The target was a BppU N-terminal domain-containing protein from Phycisphaerae bacterium SG8_4, and the sequence used may represent just one of its domains. Its site spanned several strands and neighbouring loops, which presented a mixture of polar, charged and hydrophobic side chains.

Target sequence: MFKLVTIPQLTWADTETAAQTVNLFDRGQVSQISVKVNDNTGNRTVQVTISDENAGQLYDKSLIPENAVTVYHATKDTEDFHEFVIGPGCTLKVTPSGDPGASGLEVDIVLGMEE

The binder was an antibody Fv. Its residues are marked HC (heavy chain) or LC (light chain) and numbered sequentially along each chain, not by an antibody scheme. Unmarked residues belong to the target.

Starting design: VH: DVQLQESGPSLVKPSQTLSLTCSVTGDSITNDSWSWIRKFPGNRLEYMGYVLTDGDTRYNPSLKSRISITRDTSKNQYYLDLNSVTTEDTATYYCANADLDYWGQGTLVTVSA VL: DIVLTQSPATLSVTPGNSVSLSCRASQSINNDLHWYQQKSHESPRLLIKYASTRVSGIPSRFSGSGSGTDFTLSINSVETEDFGMYFCQQVRTTHYTFGGGTKLEIK

Every structure and binding verdict here came from computation rather than experiment. Each mutant was built from the current lead, the best design up to that point, and compared with it.

## Mutant 1

LC Tyr50→Trp enlarged a CDR-L2 ring that packed against the target's Pro65. The mutant scored below the starting design and was dropped. The model could not place it with confidence, so the cause was uncertain, though the larger indole may have fitted poorly beside the proline.

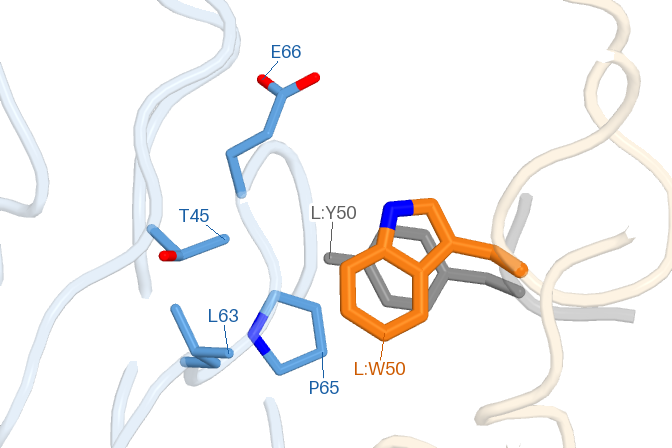
LC Tyr50→Trp near target Leu63, Pro65 and Glu66, with the old side chain gray, the new one orange and target residues blue. In every panel, a dashed line is a polar contact in that particular model; the text follows the consensus of the predictions, so the two can differ.

## Mutant 2

HC Ala98→Leu lengthened a CDR-H3 side chain that only grazed the target's Leu63. This mutant was far more likely to bind, by the model, and became the current lead.

The leucine packed against Leu63, probably burying hydrophobic surface that alanine could not reach. LC Val91 also settled against Leu63 and formed a backbone hydrogen bond to Lys61, while LC Tyr50 gained a hydrogen bond to the Leu63 backbone. Some contacts were lost, including the salt bridge from LC Lys49 to Glu66.

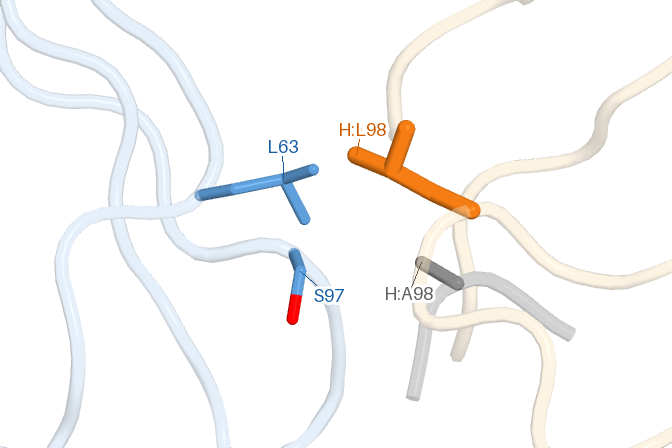
HC Ala98→Leu beside target Leu63 and Ser97.

## Mutant 3

HC Leu98→Pro altered the residue that now rested on Leu63. The change was predicted to destabilize the complex severely, and the leucine stayed. No reliable pose emerged. Proline has a shorter reach, lacks an amide hydrogen and restricts the backbone, so it may have both weakened the packing and distorted CDR-H3.

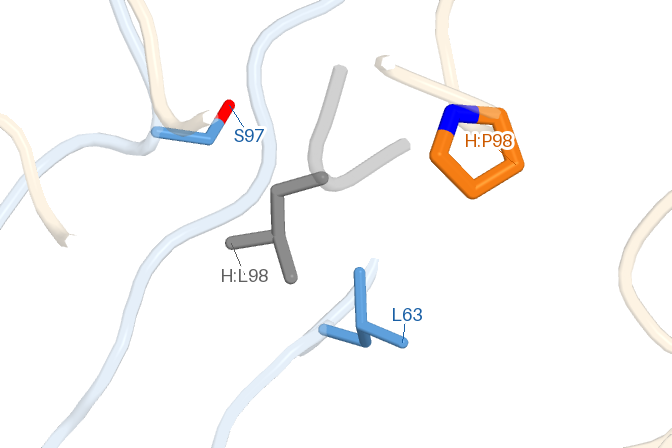
HC Leu98→Pro, overlaid on the earlier pose, with target Leu63 and Ser97.

## Mutant 4

HC Leu52→Ser was paired with LC Asn30→Ser. The CDR-H2 leucine lay against the target's Gln47 and Thr95, whereas the CDR-L1 asparagine had no consistent contact. The mutant scored about level with the current lead, which was retained.

HC Ser52 hardly reached either residue, LC Ser30 remained unengaged, and HC Tyr50 lost its hydrogen bond to Ser62. The leucine's packing therefore seemed to contribute little.

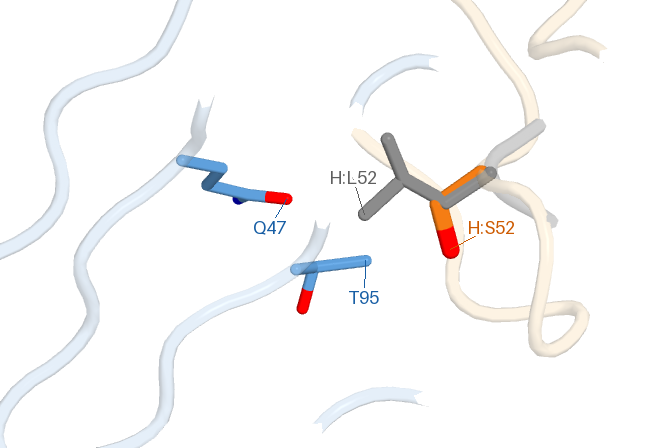
HC Leu52→Ser beside target Gln47 and Thr95.

## Mutant 5

HC Tyr50→Trp and HC Leu52→Arg both added bulk to CDR-H2. The tyrosine had hydrogen-bonded to Ser62, and the leucine had covered Gln47 and Thr95. By the model, the pair was much less likely to bind, and it was discarded.

The binding mode became uncertain. Tryptophan may have crowded the strands, or arginine may have been repelled by the target's nearby Lys93, but the effects could not be separated.

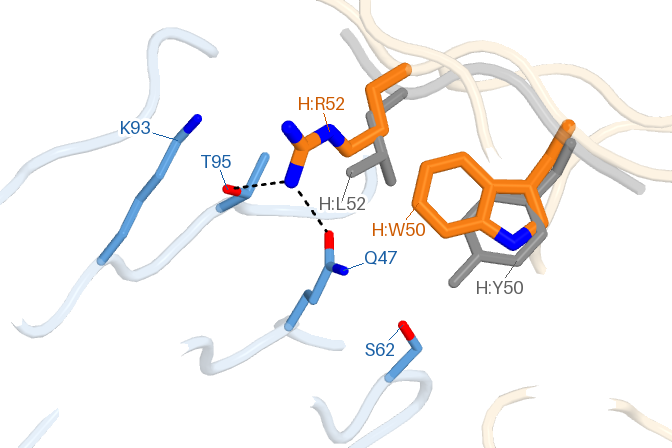
HC Tyr50→Trp and HC Leu52→Arg with target Gln47, Ser62, Lys93 and Thr95.

## Mutant 6

HC Leu98→Ile came with LC Tyr50→Gly. Both original residues engaged Leu63, the leucine by packing and the tyrosine through a hydrogen bond to its backbone, and the tyrosine also lay on Pro65. The result scored far below the current lead.

Isoleucine still packed on Leu63, but glycine made no lasting contact, and new light-chain contacts with Glu79 and Asp80 did not compensate. Losing the tyrosine was the likelier cause, although isoleucine was never tested alone.

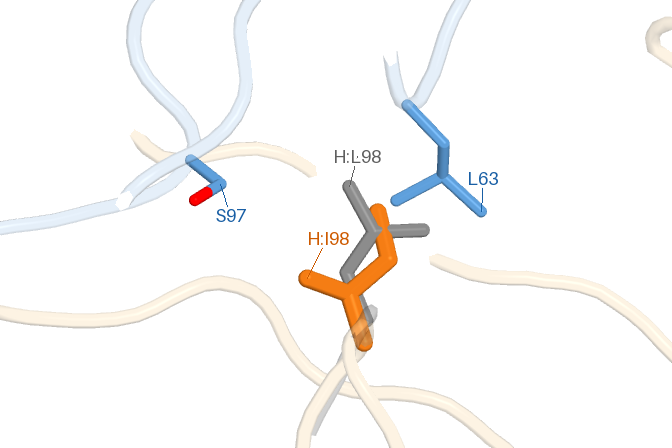
HC Leu98→Ile beside target Leu63 and Ser97.

## Mutant 7

HC Asp32→Asn and HC Asp99→Gln replaced acids with neutral amides. The first aspartate, in CDR-H1, formed a salt bridge with Arg44, and the second, in CDR-H3, hydrogen-bonded to Thr45 and Ser97. Together the mutations were predicted to stabilize the complex, and both were carried forward.

HC Asn32 held Arg44 through a hydrogen bond. The longer HC Gln99 bonded to Ser97 and the Asn43 backbone while packing against Thr45, Leu63 and Ser97. HC Tyr50 shifted from Ser62 to Gln47. Amides can both donate and accept hydrogen bonds and cost less to bury than carboxylates, which may explain the pair's advantage.

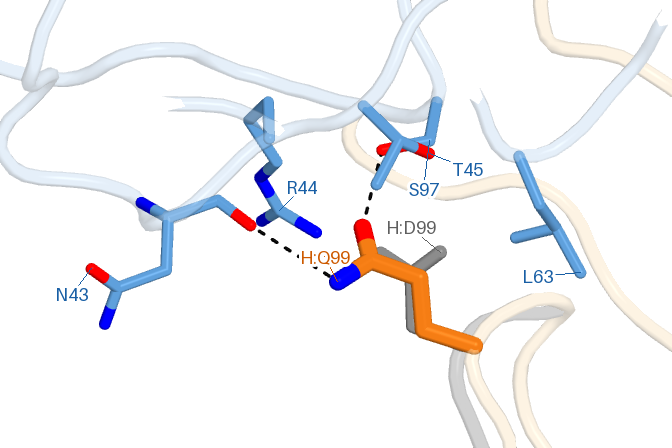
HC Asp99→Gln among target Asn43, Arg44, Thr45, Leu63 and Ser97.

## Mutant 8

HC Tyr50→Asp was combined with LC Asp32→Ser. The tyrosine packed against Gln47 and hydrogen-bonded to it, while the CDR-L1 aspartate formed a salt bridge with Lys61. This mutant fell far below the current lead in score and was set aside. It had no dependable pose, plausibly because short replacements could supply neither the ring's packing nor the charge pair.

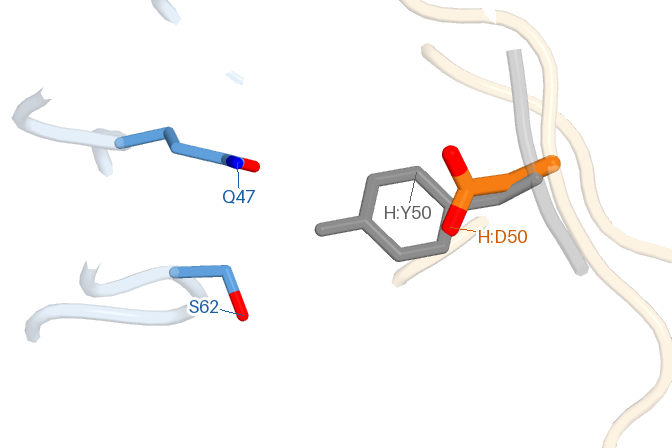
HC Tyr50→Asp, overlaid on the earlier pose, with target Gln47 and Ser62.

## Mutant 9

HC Tyr50→Leu and LC Asp32→Ala changed the same partners of Gln47 and Lys61, this time to nonpolar residues. Binding was much less likely, by the model, and neither mutation was kept. Again the complex could not be placed reliably. Hydrophobicity at HC position 50 was apparently not enough, though the missing acid could have explained both this result and the previous one.

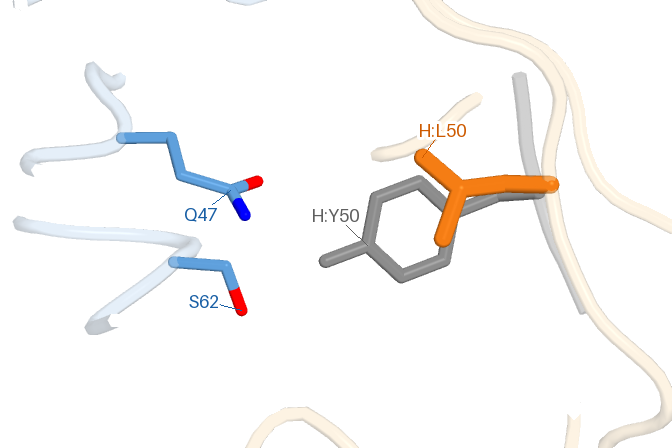
HC Tyr50→Leu, overlaid on the earlier pose, with target Gln47 and Ser62.

## Mutant 10

HC Ser33→Arg and LC Val91→Trp put large side chains in place of small ones. The CDR-H1 serine hydrogen-bonded to the Ser97 backbone, and the CDR-L3 valine packed on Leu63 while its own backbone bonded to Lys61. A large destabilization was predicted, so the current lead stood.

The model found no convincing arrangement. Backbone hydrogen bonds require close approach, which either bulky residue could have prevented.

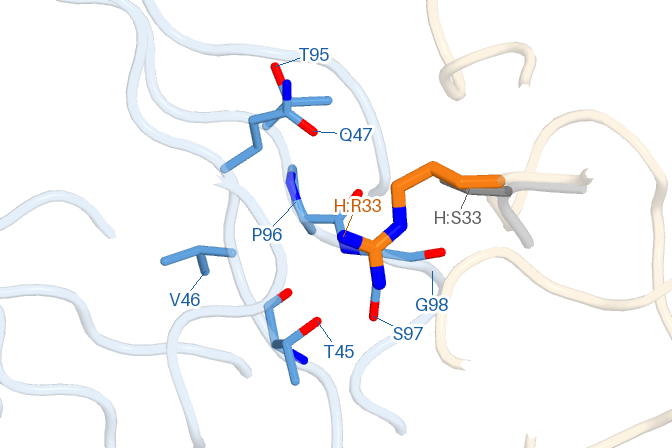
HC Ser33→Arg, overlaid on the earlier pose, with target residues including Thr45, Gln47, Thr95 and Ser97.

## Mutant 11

HC Asn31→Gly was made alongside LC Arg92→Tyr. The CDR-H1 asparagine packed against the target's Asp99 and shared a backbone hydrogen bond with it, while the CDR-L3 arginine merely brushed Lys61 and Tyr72. The mutant scored above the current lead and replaced it.

Glycine preserved the backbone bond, and LC Tyr92 packed against Asp80 and hydrogen-bonded to it. That new contact, perhaps with the removal of a positive charge near Lys61, offered a plausible explanation, but neither mutation was isolated.

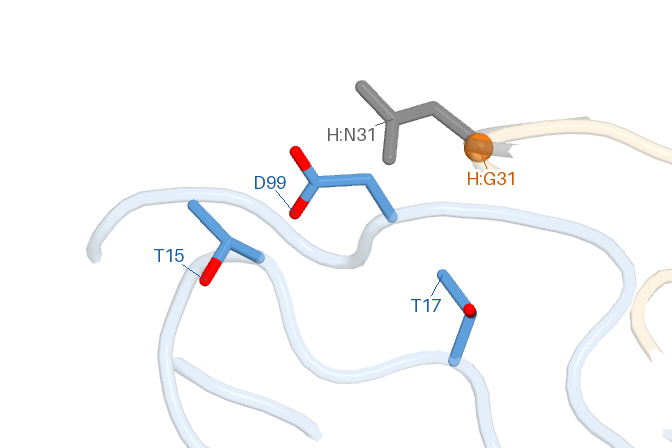
HC Asn31→Gly near target Thr15, Thr17 and Asp99.

## Mutant 12

HC Gln99→Tyr was joined by the reversion LC Tyr92→Arg. The glutamine had engaged Asn43, Thr45 and Ser97, and the tyrosine had held Asp80. The model rated this mutant far less likely to bind, and it was not pursued.

Its pose was unresolved. Earlier leads had docked with LC Arg92, so suspicion fell mainly on a rigid ring at HC position 99, where a flexible amide had fitted.

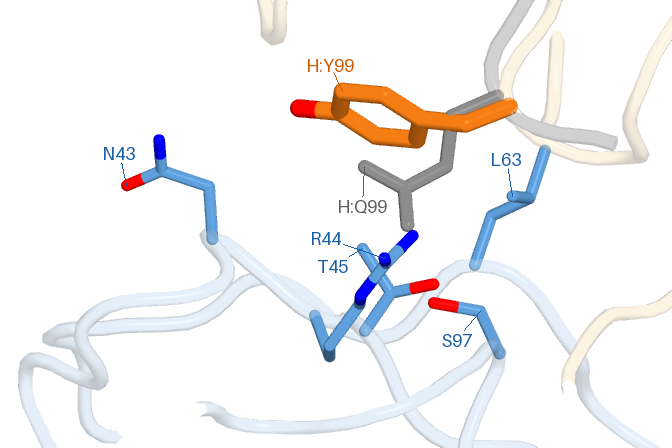
HC Gln99→Tyr among target Asn43, Arg44, Thr45, Leu63 and Ser97.

## Mutant 13

HC Thr53→Ile and HC Asp56→Tyr both lay in CDR-H2. The threonine packed on Thr17 and hydrogen-bonded to its backbone, and the aspartate formed a salt bridge with Lys93. The pair was predicted to destabilize the complex greatly and was rejected.

Isoleucine kept the packing but had no hydroxyl to bond with. Tyrosine gave up the salt bridge for hydrogen bonds to Gln57 and Asp60. CDR-H1 also lost hydrogen bonds to target Thr17, Ser97 and Asp99, and LC Asp1 came close to the like-charged Glu79, suggesting that the whole Fv had shifted unfavorably.

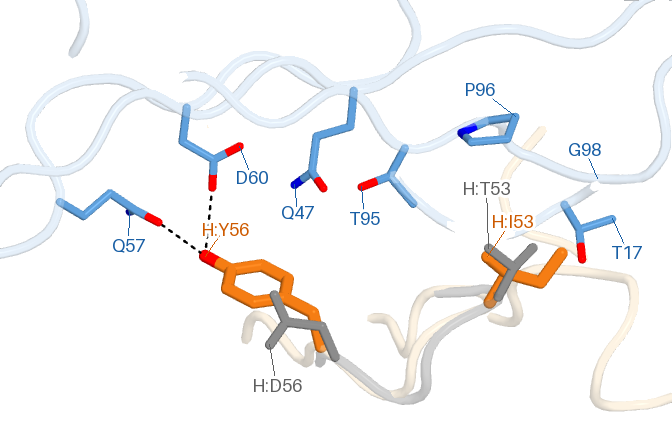
HC Thr53→Ile and HC Asp56→Tyr with target residues including Thr17, Gln57 and Asp60.

## Mutant 14

HC Leu98→Ala and LC Thr94→Ser trimmed side chains that packed on Leu63 and Asp60, respectively, the latter from CDR-L3. The score dropped far below that of the current lead, which stayed in place.

Both smaller residues made only glancing contact, and HC Ser33 lost a hydrogen bond to the Ser97 backbone. Given mutant 2, the missing leucine probably accounted for much of the decline.

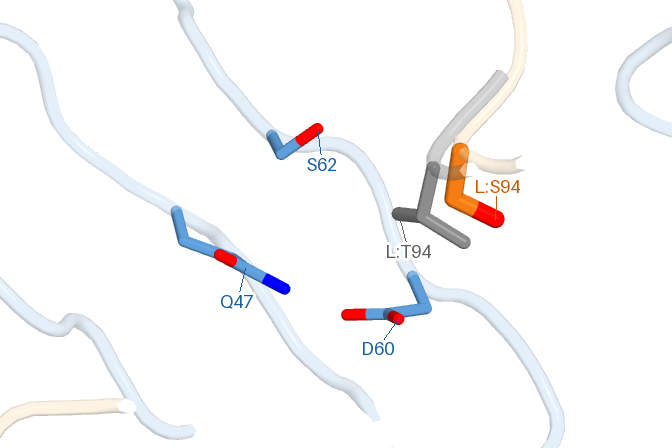
LC Thr94→Ser near target Gln47, Asp60 and Ser62.

## Mutant 15

HC Gly31→His restored a side chain to a residue that met the target's Asp99 through a backbone hydrogen bond. The predicted likelihood of binding was essentially unchanged, and glycine was retained. Histidine kept the bond and added packing against Asp99, suggesting that the main chain did the useful work here.

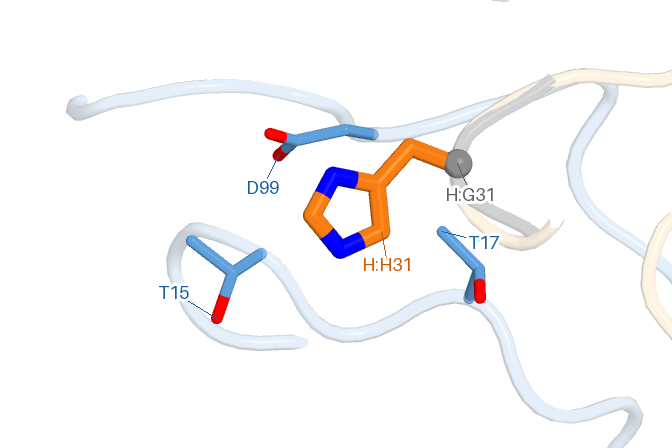
HC Gly31→His near target Thr15, Thr17 and Asp99.

## Mutant 16

HC Tyr50→Asp was tried with LC Tyr50→Phe. The HC tyrosine bonded to and packed on Gln47, while the LC tyrosine bonded to the Leu63 backbone and rested on Pro65. The mutant scored far below the current lead and was dropped.

No trustworthy pose was obtained. Phenylalanine lacked the hydroxyl that probably anchored the LC ring, but HC Asp50 had also appeared in mutant 8 and could have been sufficient to cause the loss.

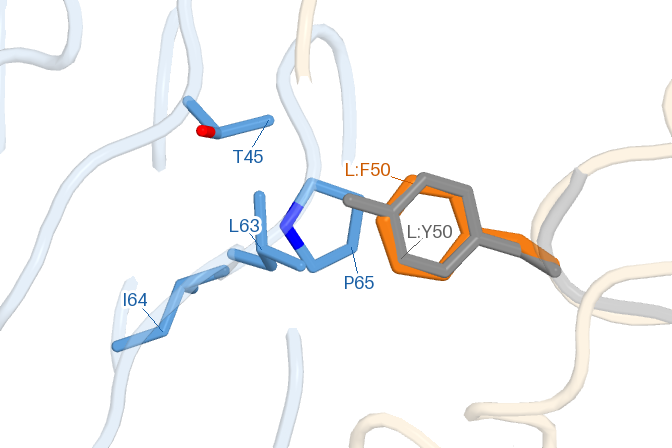
LC Tyr50→Phe near target Thr45, Leu63, Ile64 and Pro65.

## The resulting design

Mutant 11 was the best overall. It carried HC Asn31→Gly, HC Asp32→Asn, HC Ala98→Leu, HC Asp99→Gln and LC Arg92→Tyr. It scored far above the starting design, and its interface was predicted with confidence.

Final design: VH: DVQLQESGPSLVKPSQTLSLTCSVTGDSITGNSWSWIRKFPGNRLEYMGYVLTDGDTRYNPSLKSRISITRDTSKNQYYLDLNSVTTEDTATYYCANLQLDYWGQGTLVTVSA VL: DIVLTQSPATLSVTPGNSVSLSCRASQSINNDLHWYQQKSHESPRLLIKYASTRVSGIPSRFSGSGSGTDFTLSINSVETEDFGMYFCQQVYTTHYTFGGGTKLEIK

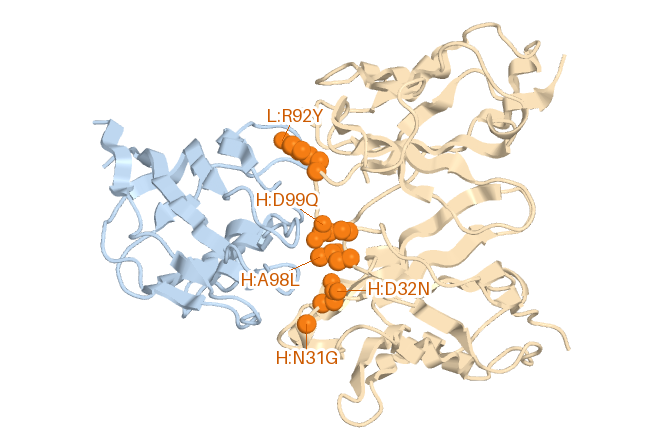
The whole final complex, with the target pale blue, the binder pale orange and side chains that differ from the start as orange spheres.

## What this target wanted

Most clearly, the predictions favored hydrophobic cover for the target's Leu63, provided by leucine at HC position 98 with LC Val91 and LC Tyr96 alongside. Next to it, LC Tyr50 suited Pro65 and the Leu63 backbone.

Around that center, the model preferred well-fitted polar partners, although this evidence came from paired mutations. These were neutral amides at HC positions 32 and 99 for the Asn43–Thr45 loop and Ser97, a small HC Ser33 against Ser97, HC Thr53 for Thr17, HC Tyr50 for Gln47 and LC Tyr92 for Asp80. The best design also retained salt bridges from LC Asp32 to Lys61, HC Asp54 and HC Asp56 to Lys93, and HC Arg58 to Asp60.

HC position 31 tolerated different side chains, and serine was acceptable at HC position 52 and LC position 30. The predictions argued against alanine or proline at HC position 98 and tryptophan at LC position 50. They also disfavored combinations that replaced either chain's Tyr50, removed the acids facing the target's lysines, or forced bulky residues into close contacts such as HC positions 33 and 99 and LC position 91.